The target was a DUF234 domain-containing protein from Thermotoga: MYVCKHCGSAMNKDVEIDIVGIKGNTLYVGECKWSNKKIDVRVLDRLRSKVPYLLKDLQVDNLSVVYYLFSRSGFDGLKETEEVKLVELKDLFR

The starting binder was an antibody Fv: VH: EVQLQQSGPELEKPGASVKISCKASGYTFTYYPMNWVKQSNGKSLEWIGNILPGDGSTSYNQKFKGRATLTVDKSSSTAYMQLKSLTSEDSAVYYCARSDVVSWALDYWGQGTTLTVSS VL: DIQMTQSPASLSASVGETVTITCRASKNIYGFLAWYQQKQGKSPQLLVYNANKLAEGVPSRFSGSGSGTQFSLKINSLQPEDFGSYYCQHSLLPPFTFGGGTKLEIK

A model of the two together, with the target as the first chain:
Amino acid sequence: MYVCKHCGSAMNKDVEIDIVGIKGNTLYVGECKWSNKKIDVRVLDRLRSKVPYLLKDLQVDNLSVVYYLFSRSGFDGLKETEEVKLVELKDLFR
Amino acid sequence: EVQLQQSGPELEKPGASVKISCKASGYTFTYYPMNWVKQSNGKSLEWIGNILPGDGSTSYNQKFKGRATLTVDKSSSTAYMQLKSLTSEDSAVYYCARSDVVSWALDYWGQGTTLTVSS
Amino acid sequence: DIQMTQSPASLSASVGETVTITCRASKNIYGFLAWYQQKQGKSPQLLVYNANKLAEGVPSRFSGSGSGTQFSLKINSLQPEDFGSYYCQHSLLPPFTFGGGTKLEIK
Repeated sequence: MYVCKHCGSAMNKDVEIDIVGIKGNTLYVGECKWSNKKIDVRVLDRLRSKVPYLLKDLQVDNLSVVYYLFSRSGFDGLKETEEVKLVELKDLFR
Repeated sequence: EVQLQQSGPELEKPGASVKISCKASGYTFTYYPMNWVKQSNGKSLEWIGNILPGDGSTSYNQKFKGRATLTVDKSSSTAYMQLKSLTSEDSAVYYCARSDVVSWALDYWGQGTTLTVSS
Repeated sequence: DIQMTQSPASLSASVGETVTITCRASKNIYGFLAWYQQKQGKSPQLLVYNANKLAEGVPSRFSGSGSGTQFSLKINSLQPEDFGSYYCQHSLLPPFTFGGGTKLEIK
């Protein structure tokens, strides 16, 4: 699943992505939250805002993007789709 | 159901200002960016800018920067666009539209507000 | 800023025909492209997002394709309700500019 961890360009430390991987024609990006608060759509929106910078750094074309959110405390207002995967951290040990 | 209800038609003179409202319902207002789009002559669409209602941060098309101001009132789930120093070229239909989170496509649109600027 | 060039500007077709509308970006927008339909006197409505994903409720006779700088919207077996205007818009990063539009008229 995971190929690398990317923190953006050398001069832009505001672009940090917890999980980055490429398999075939798919770019996987992920965010892990260990807080006691549920993840909502704003976390996904923020992760999405980083992807254009990652794609430019990777210098790749025509990748499908899949978003993974890993939450300690669950999700609020988010639904799984082909492009968005929601993982509760407790499920990783089962 | 998601609904975006805009304020009614506006008639103004050159040099005046106008403020158009967009009341959101059916979703958590602070979770989704609100965009404003100008449609001229029933054809051309121009993105004016957007606002993140949660923290009030904005992004503007350079063409409208300095003349358009986007704000929100979180307590009433209402977004506003103020346009000042009006000219006849500002006569258009103005839409509010919500961004979808992953695609950033405009998935729900208001009904539009017609602005007429004439002397 | 990324310019979106849409063609044709207008198109006449008969019910049952298949049409293709194209959109070109001045810079690589990867797959961050949306298509909208606007019927006369109505607000635009989302048809396609991320270049090739149909919005909810959109008939399967619509399909989007393309990546990078070249994109297409294909409408198979045109129906009477498909006539109107179509717009592309990139969704990469602000400003999110639109194409000039394509007016699809019944022949």

The site centered on a helical stretch of the target from Val41 to Leu55, with a loop around Asp61 and nearby strand residues Tyr67 and Val84. Binder residues are marked HC (heavy chain) or LC (light chain) and numbered sequentially along each chain; unmarked residues are the target's. All structures and effects on binding were computed, not measured.

The first candidate changed HC Tyr32 to Met, HC Ser103 to Tyr, LC Phe32 to Ser and LC Leu93 to Phe. The old residues had touched, respectively, Val41, Arg48 (faintly), Arg48 and Leu55, and Pro52 and Tyr53. Predicted binding was essentially unchanged. HC Tyr103 gained a hydrogen bond to Glu83, perhaps offsetting the lost packing on Val41, Leu55 and Tyr53. The starting design stayed.

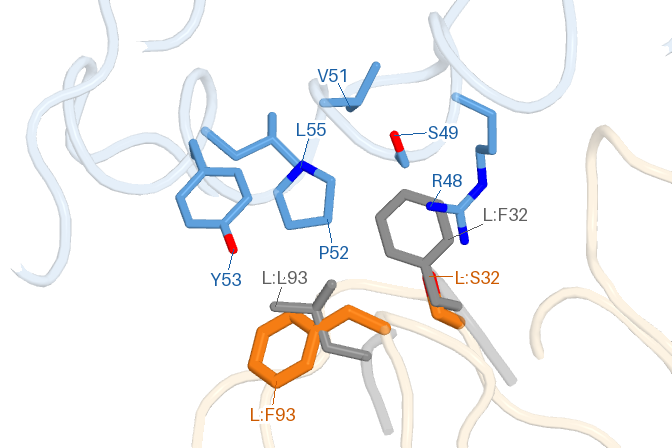
LC Leu93 to Phe and LC Phe32 to Ser near Arg48, Pro52 and Leu55, with old side chains gray, new ones orange and target residues blue. Only one of the repeated predictions is pictured each time, with dashes for its possible hydrogen bonds; the discussion ignores those that don't recur across predictions.

Next came HC Val102 to Ile, LC Phe32 to Ile, LC Asn50 to Arg and LC Lys53 to Arg. HC Val102, in CDR-H3, had rested on Leu44 and Tyr67 and LC Lys53 had paired with Glu82, while LC Asn50 had no stable partner. Predicted affinity was much lower. No reliable binding mode emerged, leaving the cause unclear.

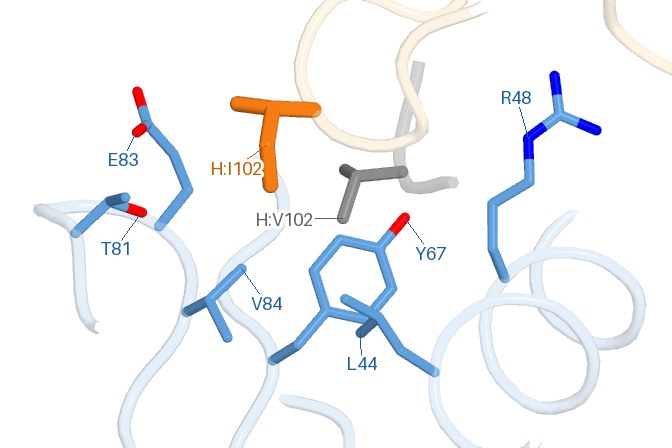
HC Val102 to Ile, with Leu44, Tyr67 and Val84.

Another candidate combined HC Thr30 to Gln, HC Val102 to Tyr, LC Phe32 to Gln and LC Leu93 to Met. HC Thr30 had only grazed Arg42; the others supplied hydrophobic packing. The predicted effect was negative. HC Tyr102 left Tyr67 and reached Leu78, Lys79 and Val84, while the light-chain replacements gave up Leu55 and Tyr53. The new contacts apparently did not repay those losses.

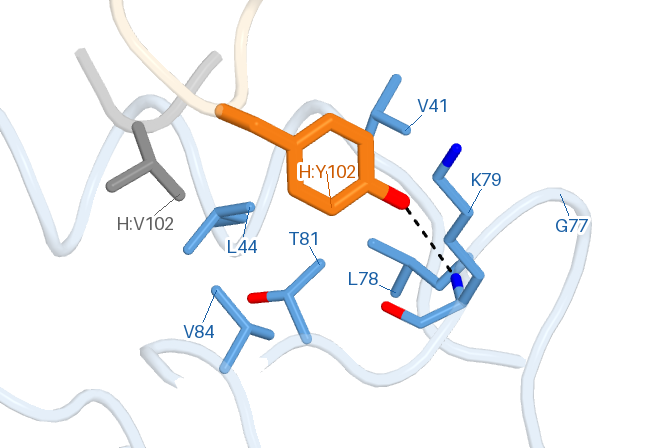
HC Val102 to Tyr, with Leu44, Leu78, Lys79 and Val84.

HC Val101 to Leu, HC Val102 to Ile, HC Trp104 to Tyr and LC Asn28 to Tyr were tried together. HC Val101 had covered Val41 and Leu44, HC Trp104 had hydrogen-bonded to Asp45 while lying against Arg48 and Ser49, and LC Asn28 had bonded to Asp61. Predicted binding held about level, and the set was not kept. Both hydrogen bonds and the hydrophobic packing survived, suggesting that similar side chains could do the same jobs.

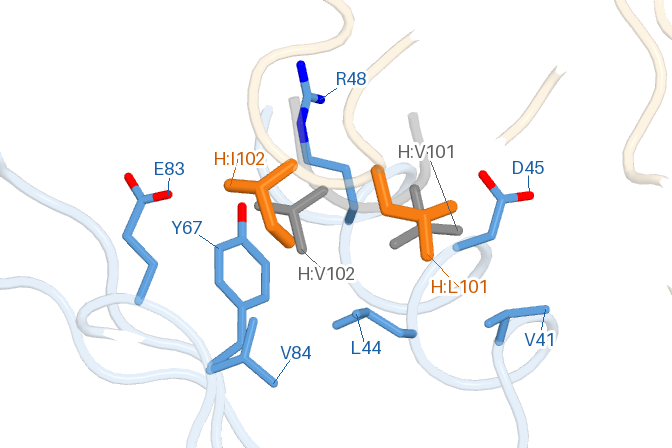
HC Val101 to Leu and HC Val102 to Ile, with Val41, Leu44 and Tyr67.

HC Val101 to Asp altered only the residue covering Val41 and Leu44. It was computed to be strongly unfavorable. The antibody docked differently, with the aspartate against Lys33, Trp34 and Ser35. Burying a carboxylate on a hydrophobic patch beside acidic Asp45 was probably too costly.

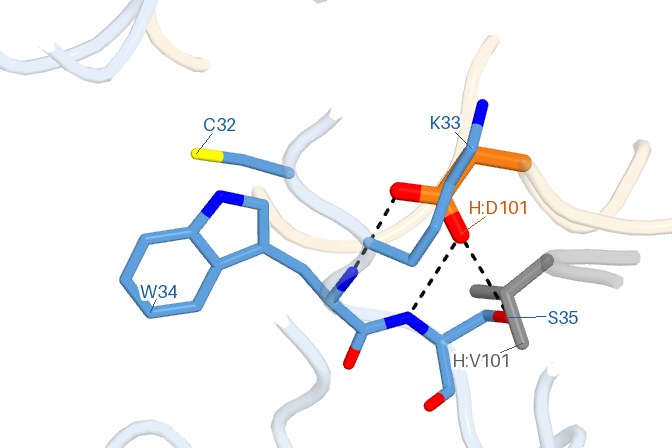
HC Val101 to Asp in an overlay, with Lys33, Trp34 and Ser35.

HC Val102 to Gln replaced the neighbor, which touched Leu44 and Tyr67 and bonded to Arg48 through its backbone. Predicted binding was improved. Glutamine kept those contacts and added Val84, plausibly because its flexible, uncharged side chain reached further. This became the best design so far.

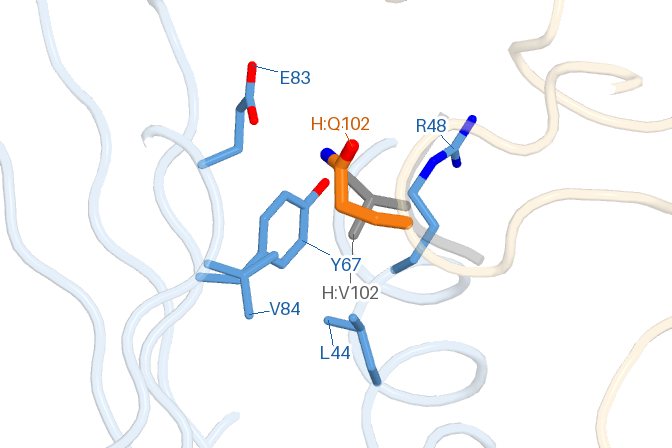
HC Val102 to Gln, with Leu44, Arg48, Tyr67 and Val84.

Onto it went HC Gly54 to Ala, HC Trp104 to Arg, LC Ser91 to Leu and LC Leu92 to Phe. HC Gly54 had no steady contact and HC Trp104 bonded to Asp45; in CDR-L3, the LC Ser91 backbone held Arg48 and LC Leu92 touched Pro52. Predicted affinity fell sharply. HC Arg104 formed a salt bridge with Asp45, but LC Leu91 lost Arg48, and CDR-H3 lost packing on Leu44 and Tyr67. Those losses may have outweighed the ion pair.

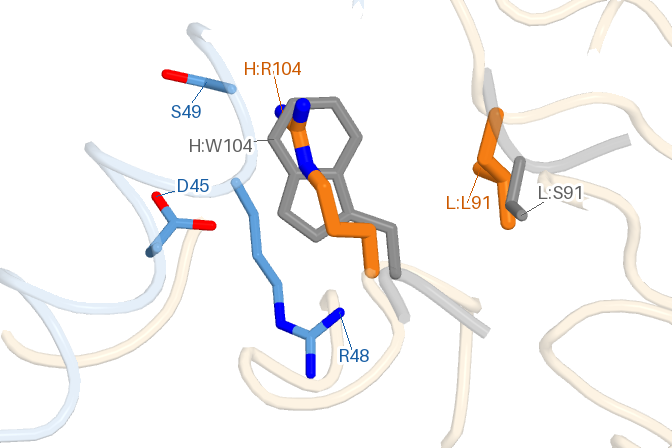
HC Trp104 to Arg and LC Ser91 to Leu, with Asp45, Arg48 and Ser49.

LC Leu92 to Asp changed just the side chain resting on Pro52. The predicted effect was strongly negative, and the complex could not be placed with confidence. A proline ring offers a nonpolar face, which likely made a poor partner for a charged group.

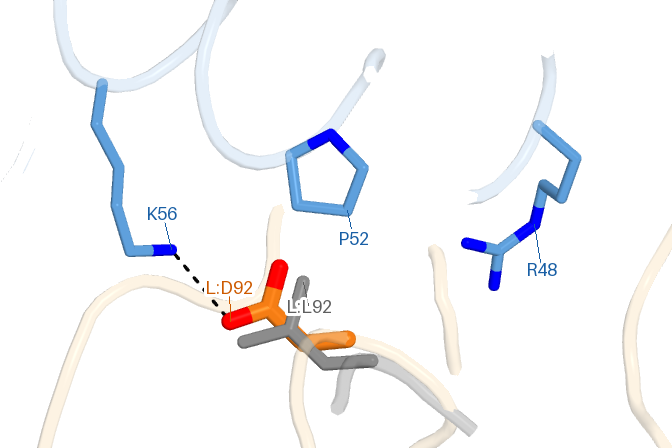
LC Leu92 to Asp, with Arg48, Pro52 and Lys56.

The next candidate carried HC Tyr31 to Asp, HC Gln102 to Val and HC Trp104 to Arg. HC Tyr31 had lain along Asp40, Val41 and Arg42 and bonded to Asp76, while the other two occupied the Leu44 patch and the Asp45 contact. Predicted affinity was higher, making this the best design so far. HC Asp31 touched Gly77, the restored valine covered Leu44, Tyr67 and Val84, and CDR-H2 met Arg42. HC Arg104 paired with Asp45 and bonded to Ser49, despite the like charge of Arg48 nearby. That salt bridge, now with the CDR-H3 packing intact, may have helped, though no substitution was isolated.

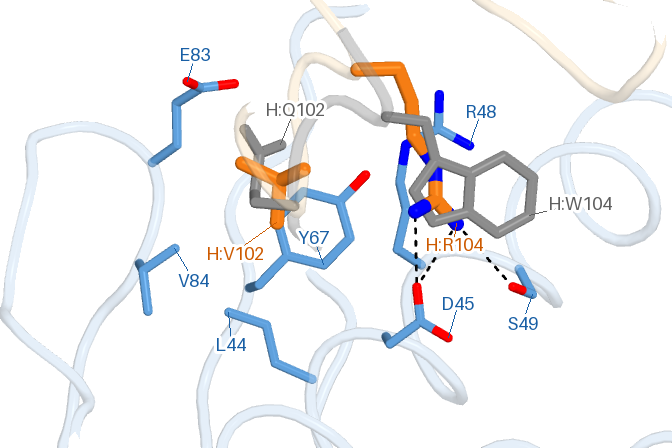
HC Gln102 to Val and HC Trp104 to Arg, with Leu44, Asp45, Arg48 and Ser49.

From there, HC Asp31 to Ile and HC Val102 to Met were joined by LC Asn28 to His and LC Tyr30 to Trp. The heavy-chain pair had touched Gly77 and the Leu44 patch, and the CDR-L1 pair Val60 and Asp61, with LC Tyr30 also on Leu55. Predicted binding was greatly reduced. Without a trustworthy model of the complex, no single substitution could be blamed.

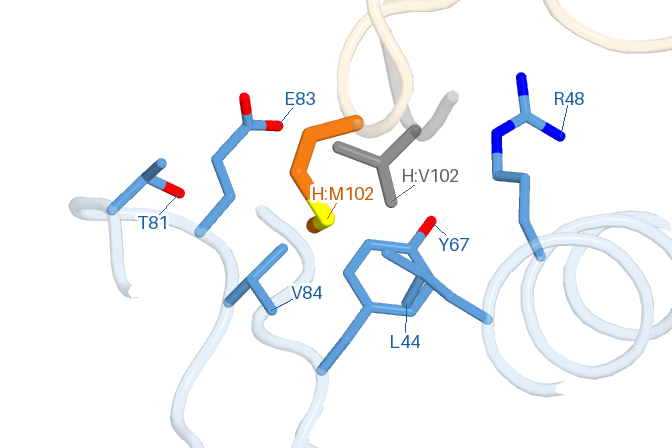
HC Val102 to Met in an overlay, with Leu44, Tyr67 and Val84.

LC Tyr30 to His, LC Ser91 to Leu and LC Leu92 to Phe followed. The tyrosine had spanned Leu55, Val60 and Asp61, and the other two had held Arg48 through their backbones. The combination was computed to be very unfavorable. The antibody took a different orientation, with LC Phe92 on Pro52 and Leu55 but LC His30 away from the Asp61 loop. Losing that foothold may have let it move.

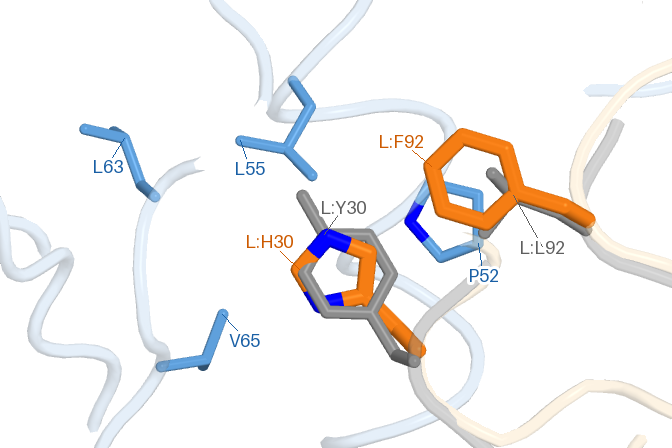
LC Tyr30 to His and LC Leu92 to Phe in an overlay, with Pro52, Leu55 and Leu63.

Another set was HC Leu52 to Val, LC Ser91 to Ala and LC Leu93 to Phe, at residues that had contacted Arg42 and Asp45, Arg48, and Pro52, respectively. Predicted affinity dropped steeply. The binding mode changed, leaving HC Val52 against Ser9 and LC Ala91 without a partner. Shortening side chains on both chains may have loosened the original fit.

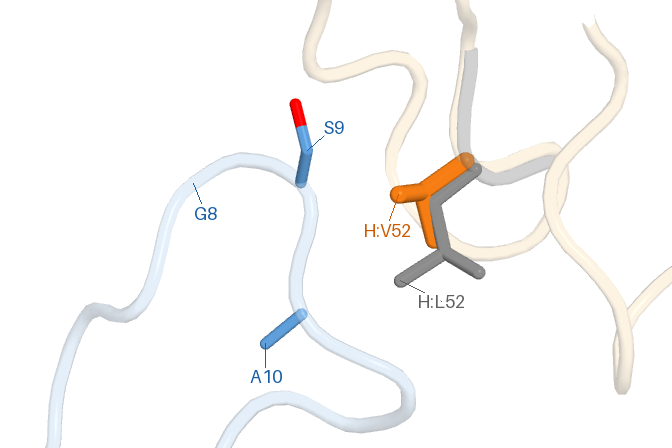
HC Leu52 to Val in an overlay, with Gly8, Ser9 and Ala10.

Then came HC Asp31 to Gln, HC Val101 to Ile, HC Arg104 to Glu and LC Ser91 to Asn, at the contacts with Gly77, Val41 and Leu44, Asp45, and Arg48. The predicted effect was heavily negative, with no dependable docking. Placing glutamate opposite Asp45 would turn attraction into repulsion, a plausible but untested cause.

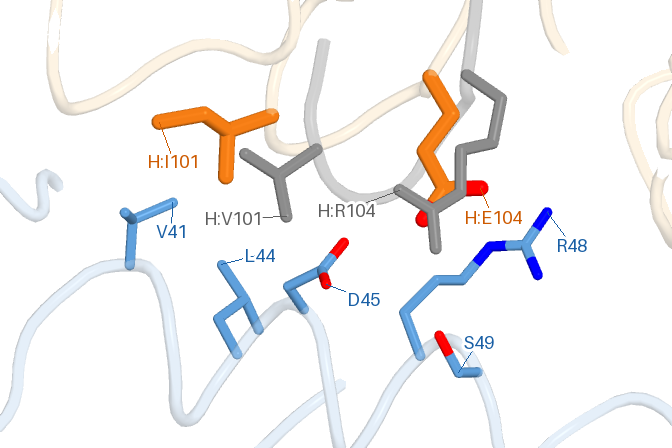
HC Arg104 to Glu and HC Val101 to Ile in an overlay, with Leu44, Asp45 and Arg48.

HC Leu52 to Trp and HC Asp55 to Gly changed residues lying against Arg42, while LC Tyr30 to Arg and LC Phe32 to Val changed those covering Leu55. Predicted binding was far weaker. No convincing complex was found, so disrupted packing at both ends of the helix remained only a possible explanation.

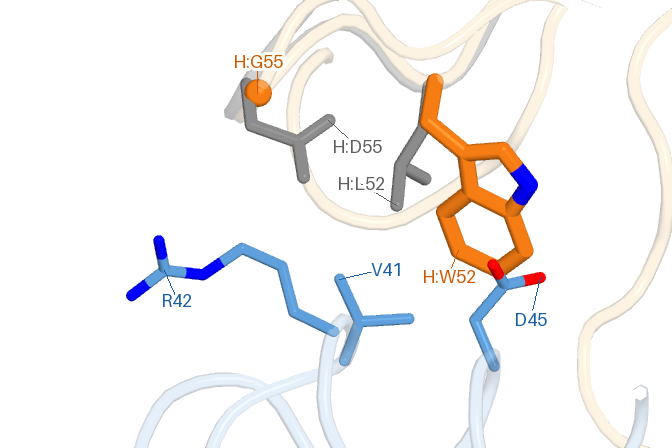
HC Leu52 to Trp and HC Asp55 to Gly in an overlay, with Val41, Arg42 and Asp45.

A further candidate revisited LC Tyr30 to His, LC Ser91 to Leu and LC Leu92 to Phe, adding LC Gly31 to Leu at a position with no lasting target contact. Predicted binding was improved, and this became the best design so far. LC Leu31 packed on Asn62, LC His30 touched Leu55 and Asp61 and bonded to the Val60 backbone, LC Leu91 kept the backbone bond to Arg48, and LC Phe92 covered Pro52 and Leu55. Since the same trio had fared badly without it, LC Leu31 made the difference in this setting, probably by bracing CDR-L1 against the target loop.

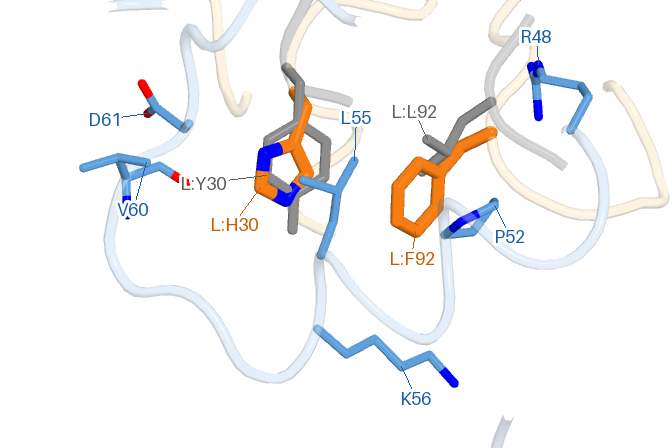
LC Tyr30 to His and LC Leu92 to Phe, with Pro52, Leu55, Val60 and Asp61.

That design received HC Val102 to Tyr, LC Asn28 to His and LC Phe92 to Val. The old residues had covered the Leu44 patch, brushed Asp61, and spanned Pro52 and Leu55, respectively. Predicted affinity was much lower. The antibody shifted: HC Tyr102 again left Tyr67 for Lys79, LC His28 moved to Pro52, and LC Val92 merely skimmed Ser49. Extra bulk at one hydrophobic patch and too little at the other probably unseated it.

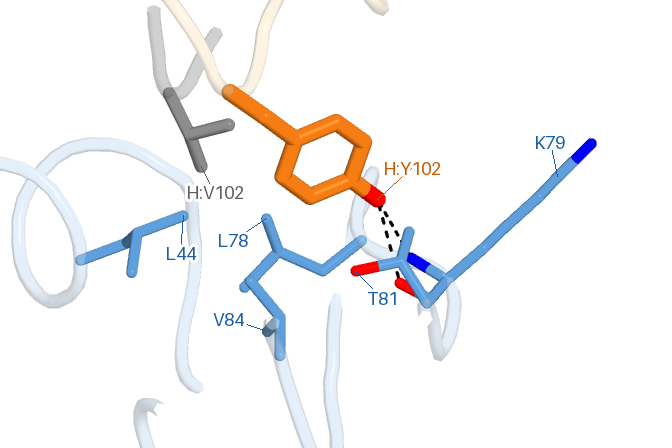
HC Val102 to Tyr in an overlay, with Leu44, Lys79, Thr81 and Val84.

The overall best design, with predicted binding far better than the start, carried HC Tyr31 to Asp, HC Trp104 to Arg, LC Tyr30 to His, LC Gly31 to Leu, LC Ser91 to Leu and LC Leu92 to Phe: VH: EVQLQQSGPELEKPGASVKISCKASGYTFTDYPMNWVKQSNGKSLEWIGNILPGDGSTSYNQKFKGRATLTVDKSSSTAYMQLKSLTSEDSAVYYCARSDVVSRALDYWGQGTTLTVSS VL: DIQMTQSPASLSASVGETVTITCRASKNIHLFLAWYQQKQGKSPQLLVYNANKLAEGVPSRFSGSGSGTQFSLKINSLQPEDFGSYYCQHLFLPPFTFGGGTKLEIK

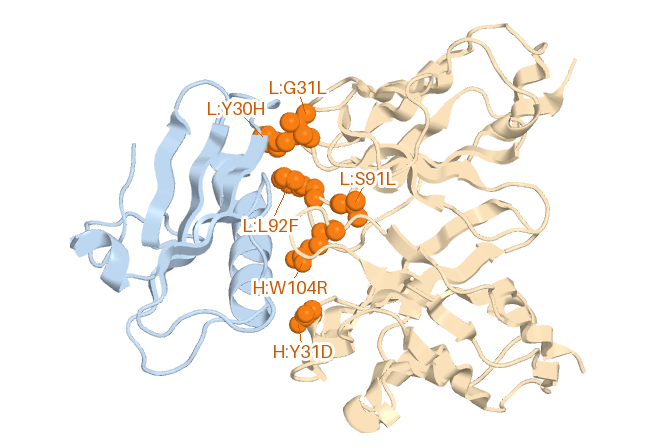
The whole final complex, with the target pale blue, the binder pale orange and side chains that differ from the start as orange spheres.

For this target, the predictions favor an aliphatic residue at HC 101 over Val41 and Leu44, and a modest, uncharged one such as Val or Gln at HC 102 against Leu44, Tyr67 and Val84. HC 104 suits a hydrogen-bond donor for Asp45, with Arg in the best design, and the backbones of HC 102 and LC 91 hold Arg48. On the light chain, they favor sizeable hydrophobic residues at LC 92 and LC 93 over Pro52, with LC Phe32 and LC Phe92 covering Leu55, and LC Leu31 against Asn62 when His30, Leu91 and Phe92 are present on that chain. The clearest things to avoid are aspartates at HC 101 and LC 92. Tyr at HC 102 and Glu at HC 104 also look unpromising, though both were tested only alongside other substitutions.